Interviewer: The target is a bacterial DUF5615 domain-containing protein, and its sequence, which may cover just one domain, is: MRLSADIGISQTTVIWLNEQRFDAIHVRDSKMHRASDTEIIRKAKKEKRIVLTCDLDFGDIVSASGEKCPSVIILRLENETPSNVNSRLKQVLKESSEDLKKGAIISVEETRHRVRPLPL

The starting design is a helical minibinder of 92 residues: SARAVLQQLIDIRAAFNERFKDSTSPLIQKYKATIDLLVELNTERYERAEAAGITPEVGARLEHNFKHARDYLLKLFAKAEKQYAEDLARNN

Predicted complex (target, then binder):
């Protein structure tokens, strides 16, 4: 699976994702650190990447678009340390990989994640 | 109808662009880009559905989805109004 992490995601998490054999990029690495949400979504859709973010706006935009892609993972964690983030992502990517491939918005909380299939 | 609600999205985009045409606020420009994108994508979705033939079930689903998009565009419009008022109050 391929991911695009927005500015709110630590580069440590991106490095960890690549160590787990995902293809993850950070917007800072692609010179998109000043990119608008719409530019990030357009690029992620074109490149077939899952958007990884802490910003609820990405979910709302994709939901309102009526599109099946990009899939979005929204982190809604109080504990934002990379260790906790990576632990939650590992579980989500293991349990919901097929939903993410088909198109979904996933909200990740401390103890659970919620899957909303796209298009909404 | 789904087409009628899609026209509402198009009208909201036009109203937004006219209302905030003089704003240089980065936040308002962000909302403009989002509204432009969403109207574009929902229009393309309608056109694809129209070409494939719109059944009553597809039409109802499109109408529901377009109403959802409309509500989100109206939310962005309201946020832009709040920011615009704050910008004017800031003197200037």
């Amino acid at each position: 699976m391929r991911l695009s992490a927005d500015i709110g995601i630590s580069q440590t998490t991106v490095i960890w994702l690549n160590e787990q054999r995902f293809d993850a990029i950070h917007v800072r690495d692609s010179k998109m650190h000043r990119a608008s949400d719409t530019e990030i979504i357009r690029k992620a859709k074109k490149e077939k990447r899952i958007v990884l973010t802490c910003d609820l706006d990405f979910g709302d935009i994709v939901s309102a678009s009526g599109e099946k892609c990009p899939s979005v993972i929204i982190l809604r964690l109080e504990n934002e340390t990379p260790s906790n983030v990576n632990s939650r992502l590992k579980q989500v990517l293991k349990e919901s990989s097929e939903d993410l491939k088909k198109g979904a918005i996933i909200s990740v909380e401390e103890t659970r994640h919620r899957v909303r299939p796209l298009p909404l | 109808s789904a087409r009628a609600v899609l026209q509402q999205l198009i009208d909201i985009r036009a109203a937004f662009n006219e209302r905030f045409k003089d704003s240089t606020s980065p936040l308002i420009q962000k909302y403009k880009a989002t509204i432009d994108l969403l109207v574009e994508l929902n229009t393309e979705r309608y056109e694809r559905a129209e070409a494939a033939g719109i059944t009553p079930e597809v039409g109802a689903r499109l109408e529901h989805n377009f109403k959802h998009a409309r509500d989100y565009l109206l939310k962005l419009f309201a946020k832009a109004e709040k920011q615009y008022a704050e910008d004017l109050a800031r003197n200037n």

Where does it sit on the target?

Designer: Its second and third helices lie against a largely helical site. There the target offers a nonpolar patch at Ile61 and Ala64, charged residues including Asp37, Arg42 and Asp57, and a loop carrying Gly66 and Glu67. Every structure and every effect on binding discussed here is computed, not measured.

Interviewer: What does Y72K do?

Designer: The binder's Tyr72, on helix 3, rests against the target's Asp60, Ile61 and Ala64. The substitution is predicted to impair binding severely. No reliable bound arrangement emerges, probably because a flexible, charged lysine cannot cover that patch as an aromatic ring does.

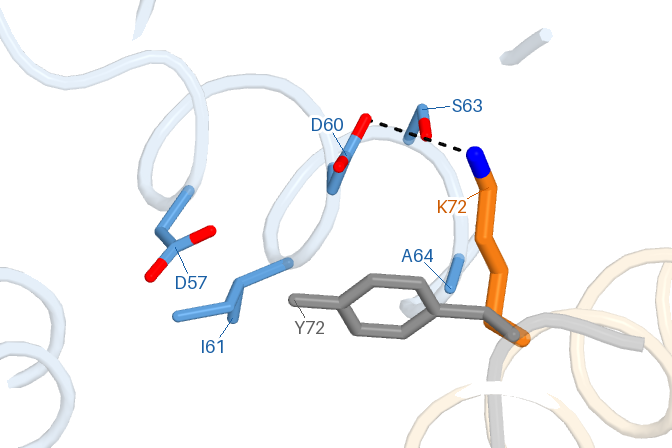
Y72K is shown with the old side chain in gray, the new one in orange, and target residues including Asp60, Ile61 and Ala64 in blue. The close-ups each come from a single predicted structure, whose polar contacts are dashed; a bond that most other predictions lack is treated as absent in the text.

Interviewer: And L41N, on helix 2?

Designer: Leu41 lies against the target's Ser65. Predicted affinity is lower than for the starting design. Asparagine only grazes Ser65 and Glu67, which suggests that the polar side chain fills this space less well.

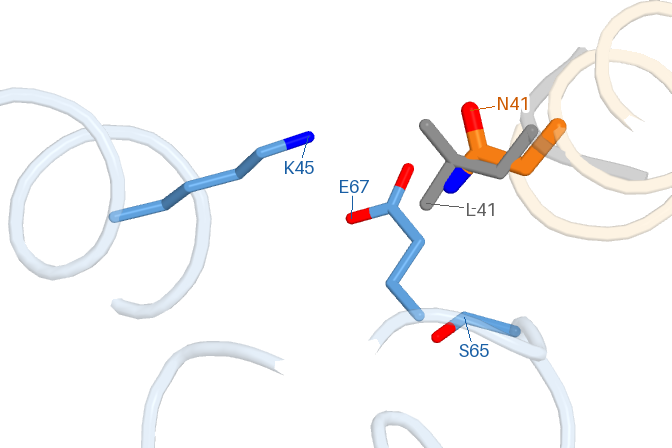
L41N is shown beside the target's Lys45, Ser65 and Glu67.

Interviewer: What about R45P, a turn further along?

Designer: The binder's Arg45 leans on the target's Gly66 and hydrogen-bonds to its backbone. Proline is predicted to be deleterious. It hardly reaches the target's Glu67, and the binder's Arg48 loses its salt bridge to that residue. Proline cannot donate a hydrogen bond and may also distort the helix.

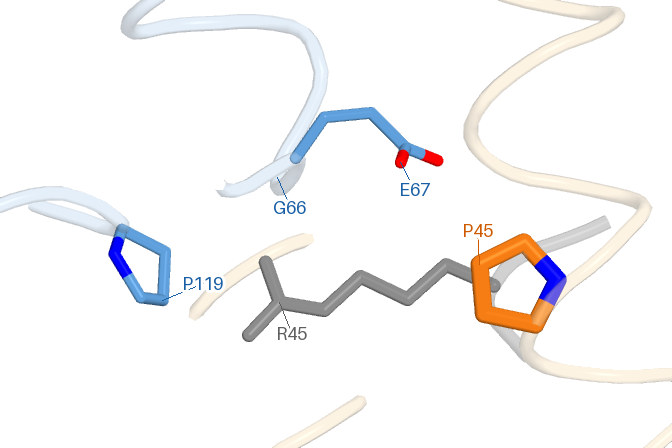
R45P appears with the target's Gly66, Glu67 and Pro119.

Interviewer: How does Y72N fare?

Designer: It again removes the ring that covers the target's Asp60, Ile61 and Ala64, and predicted affinity is far lower. The binder cannot be placed with confidence. Since a charged and a neutral replacement both fare badly, the likely cause is losing tyrosine's broad surface.

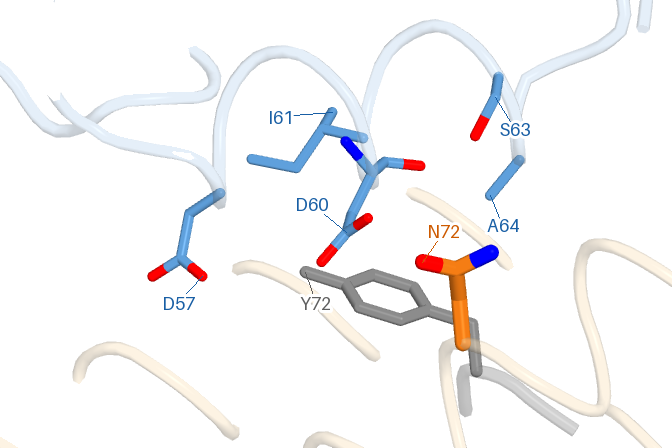
Y72N is shown near the target's Asp60, Ile61 and Ala64.

Interviewer: What happens with N42H?

Designer: Asn42, on the binder's helix 2, hydrogen-bonds to the backbone of the target's Ala64. Histidine is predicted to improve binding, and this variant becomes the best design so far. It keeps that bond and also presses against the target's Ser65, so the ring seems to add packing while preserving polar contact. The binder's Arg45 gains a hydrogen bond to the Ser65 backbone and a salt bridge to Glu67. Meanwhile Arg48 loses its own bridge to Glu67, and the binder's Leu37 loses contact with the target's Arg42.

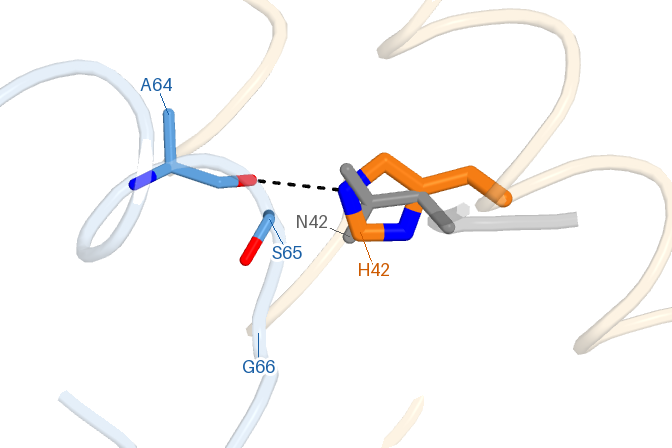
N42H is shown with the target's Ala64, Ser65 and Gly66.

Interviewer: With His42 carried forward, what does G59D do?

Designer: Gly59, on helix 3, has no lasting contact with the target. The substitution is predicted to impair binding. Aspartate makes no such contact either, so the interface does not explain the result.

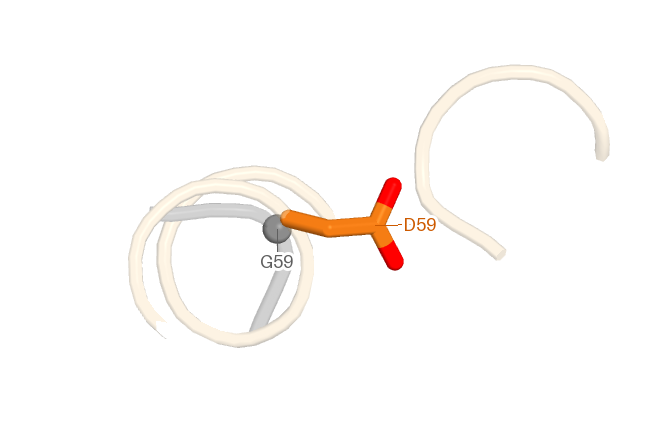
G59D is shown with no target residue close enough to draw.

Interviewer: And L37Q?

Designer: In the best design so far, Leu37 on helix 2 sits against the target's Thr38. Glutamine is predicted to be strongly deleterious. Yet it still touches Thr38 and adds hydrogen bonds to the target's Thr38 and Arg42, so the contacts alone give no explanation. Perhaps those bonds do not repay the cost of taking an amide out of water.

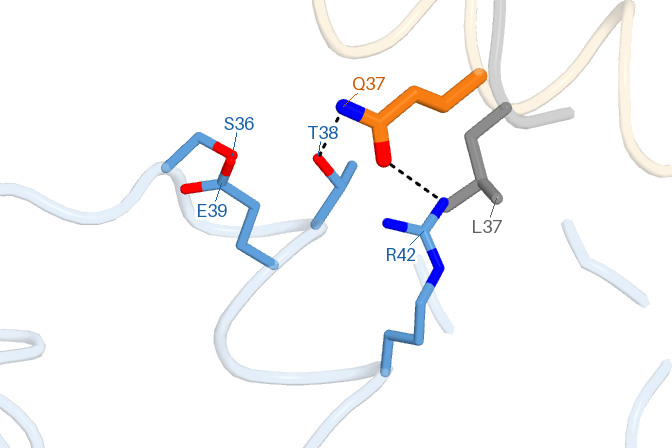
L37Q appears beside the target's Ser36, Thr38, Glu39 and Arg42.

Interviewer: What is the prediction for K30L?

Designer: Lys30, on helix 2, forms salt bridges with the target's Asp37, Asp55 and Asp57. With leucine, predicted affinity is much lower. The complex has no dependable arrangement, plausibly because a nonpolar group now faces an acidic cluster that has lost its positive partner.

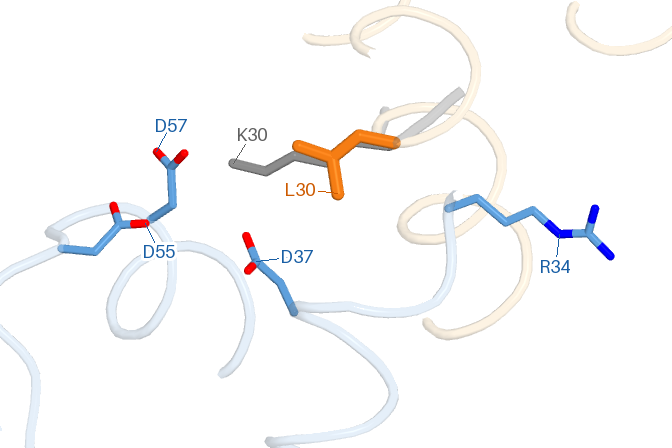
K30L is shown with the target's Arg34, Asp37, Asp55 and Asp57.

Interviewer: And K30Y at the same position?

Designer: This also replaces the lysine that pairs with those aspartates, and it is predicted to impair binding greatly. Tyrosine touches the target's Asp37 and hydrogen-bonds to it, but that appears a poor exchange for the salt bridges.

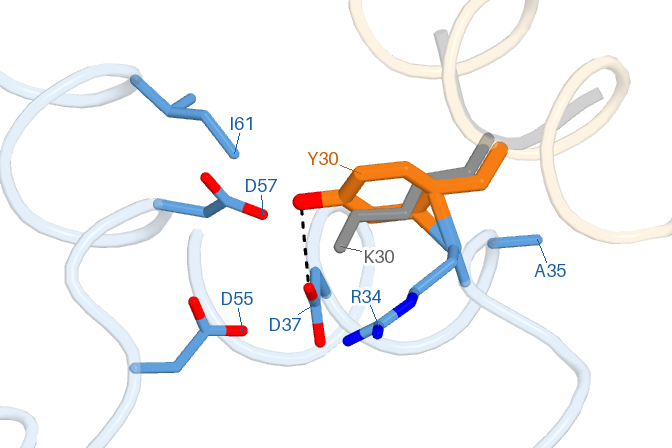
K30Y is shown among target residues including Asp37, Asp55 and Asp57.

Interviewer: How about A69L?

Designer: Ala69, on helix 3, just brushes the target's Ala64. Leucine is predicted to be highly deleterious. No convincing placement of the binder results, and a reasonable inference is that there is too little room for the larger side chain.

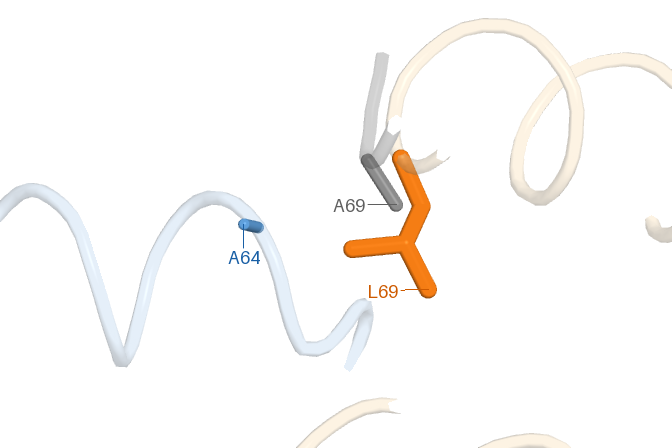
A69L is shown opposite the target's Ala64.

Interviewer: What does K30D do?

Designer: It reverses the charge of the lysine that bridges to the target's Asp37, Asp55 and Asp57. Predicted affinity is lower, though the drop is smaller than with leucine or tyrosine. Aspartate makes only a glancing contact with the target's Ser36. Lost charge pairing probably hurts all these variants, but the contacts do not explain why reversal costs least.

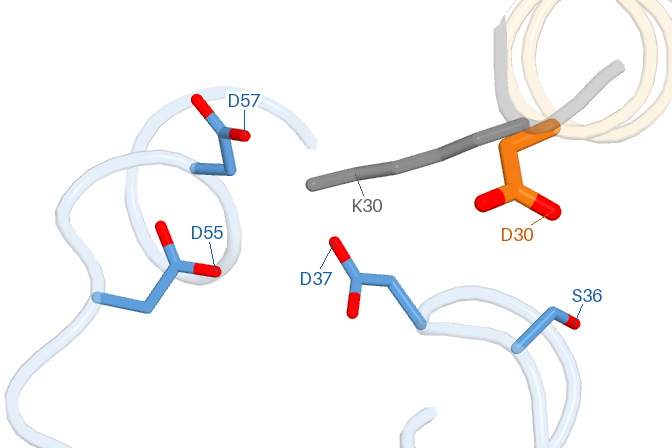
K30D appears with the target's Ser36, Asp37, Asp55 and Asp57.

Interviewer: And E86A?

Designer: Glu86, on helix 3, has no stable partner on the target. The substitution is predicted to be neutral and is not kept. Alanine has no partner either, which is probably why little changes.

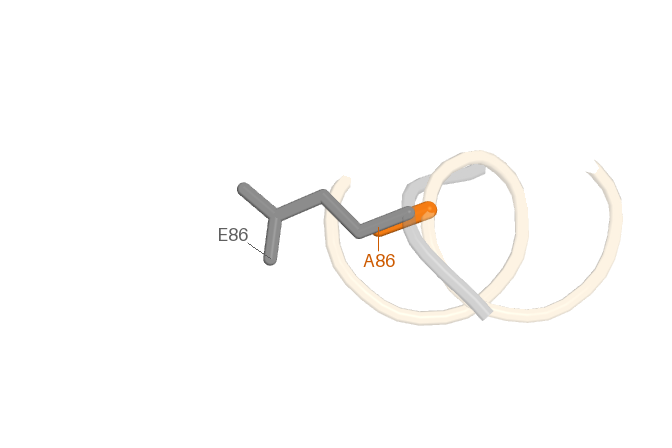
E86A is shown without any nearby target residue.

Interviewer: What about L38K?

Designer: Leu38, on helix 2, nestles against the target's Ala64 and Ser65. Predicted affinity is far lower with lysine, and the bound arrangement becomes uncertain. The substitution likely puts a charge where the interface needs nonpolar packing.

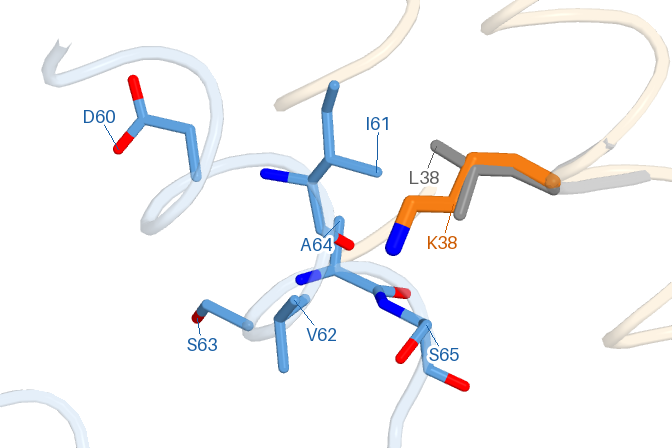
The L38K variant is laid onto the earlier design's pose, near target residues including Ile61, Ala64 and Ser65.

Interviewer: How does N17D compare?

Designer: Asn17 is on helix 1 and does not steadily touch the target. Predicted affinity is essentially unchanged, so asparagine stays. Aspartate also remains clear of the target, apparently too distant for its charge to matter.

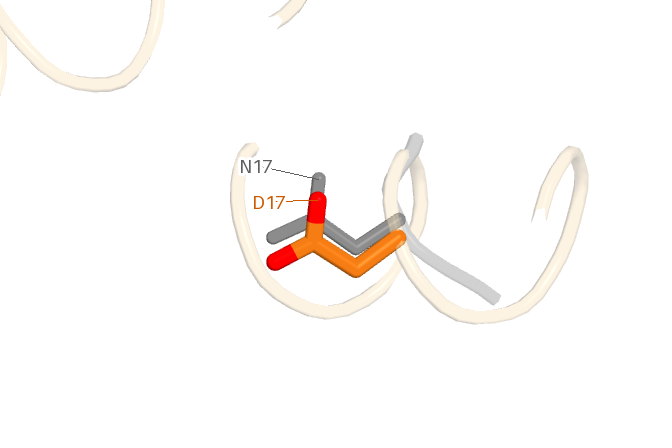
N17D is shown with no target residue in drawing range.

Interviewer: And K32R?

Designer: Lys32 belongs to helix 2 but makes no persistent contact with the target. Arginine is predicted to be neutral and is not adopted. It keeps the charge and likewise finds no partner, suggesting that this position lies outside the helix's binding face.

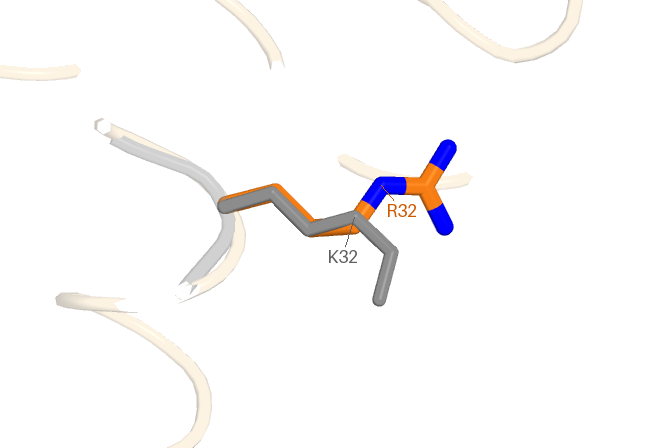
K32R is shown with no target residue near enough to include.

Interviewer: What happens with H42F?

Designer: The binder's His42 hydrogen-bonds to the backbone of the target's Ala64 and lies against Ser65. Phenylalanine is predicted to impair binding sharply, and it yields no trustworthy model of the complex. Asparagine and histidine can both donate a side-chain hydrogen bond, while the bulkier phenylalanine cannot, so a ring alone seems insufficient.

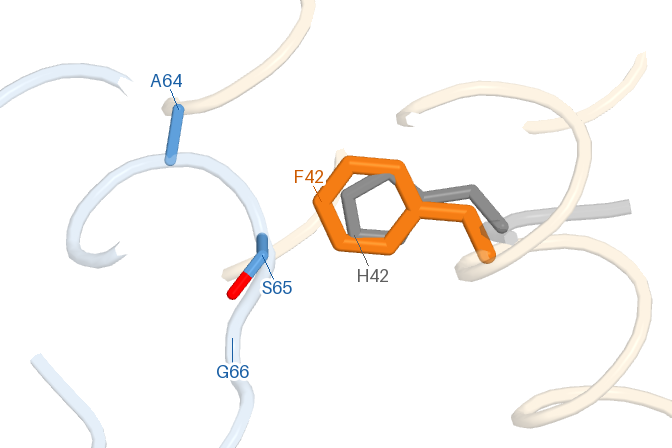
H42F appears beside the target's Ala64, Ser65 and Gly66.

Interviewer: What about N65Q?

Designer: The binder's Asn65, on helix 3, has no consistent contact with the target. Glutamine is predicted to be beneficial, making N42H+N65Q the best design so far. Longer by a methylene group, it just reaches the target's Gly66. That reach may help, though so light a contact is only a partial explanation.

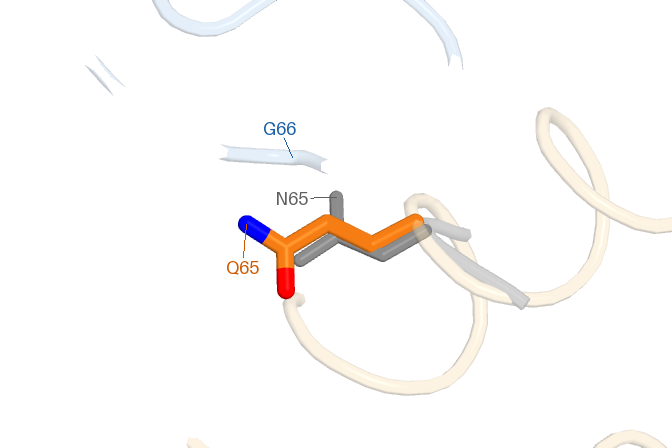
N65Q is shown near the target's Gly66.

Interviewer: On that background, what does S25D do?

Designer: Ser25 sits in a binder loop without steadily touching the target. The substitution is predicted to leave binding about the same and is not carried forward. Aspartate finds no lasting contact either, and although the binder's Lys30 now packs against the target's Asp37, that seems to matter little.

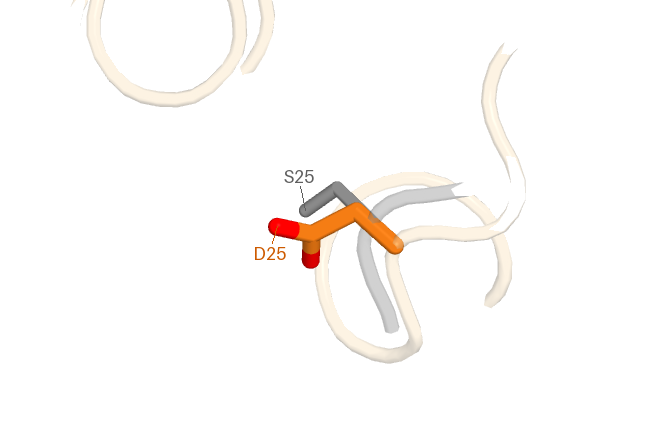
S25D is shown with no target residue close by.

Interviewer: And A69G?

Designer: The binder's Ala69 lightly touches the target's Ala64. With glycine, predicted affinity is higher, and the substitution is kept. Glycine itself still only skims Ala64, but contacts shift elsewhere. The binder's Leu37 regains the target's Arg42, its Leu41 settles against Glu67, and its His42 adds a hydrogen bond to the Ser65 backbone, while its His68 loses one to Ser63. Removing the methyl group may let the helices seat more closely, which would also fit the result for leucine.

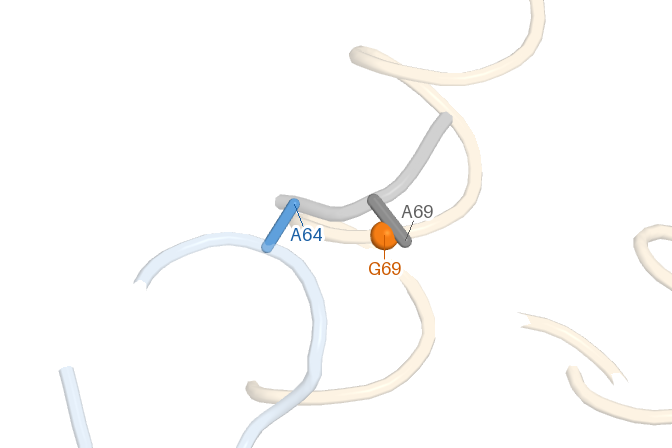
A69G is shown opposite the target's Ala64.

Interviewer: Which design is best overall?

Designer: It is N42H+N65Q+A69G, with much higher predicted affinity than the starting design and a confidently modelled interface. Its sequence is: SARAVLQQLIDIRAAFNERFKDSTSPLIQKYKATIDLLVELHTERYERAEAAGITPEVGARLEHQFKHGRDYLLKLFAKAEKQYAEDLARNN

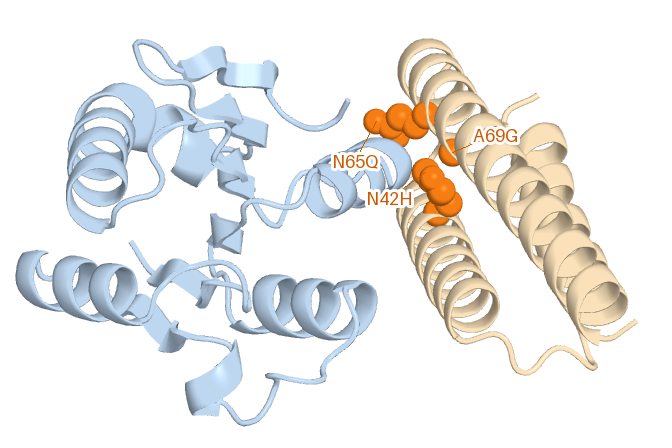
The whole final complex is shown with the target in pale blue, the binder in pale orange, and the side chains that differ from the start as orange spheres.

Interviewer: What does this target want from a binder?

Designer: On helix 2, the predictions favor a positive Lys30 facing the target's Asp37 and Asp57, a nonpolar Leu37 against Thr38 and Arg42, and a nonpolar Leu38 over Ile61, Ala64 and Ser65. Toward the target's loop, they favor leucine at binder position 41 and side chains that hydrogen-bond to the target's backbone, namely histidine at 42 and arginine at 45, which also pairs with Glu67.

On helix 3, they favor an aromatic Tyr72 over the target's Asp60, Ile61 and Ala64, minimal bulk at binder position 69, and a glutamine at 65, which in the final design rests on the target's Gly66. The binder's Thr34, Glu40 and His68 also make contacts, but no variant tests them.

The predictions argue against removing the charge at binder position 30, putting polar or charged residues in place of the interface leucines or Tyr72, and using phenylalanine at 42, proline at 45 or leucine at 69. Substitutions away from the interface are mostly predicted to be neutral, although G59D shows that they can carry a cost.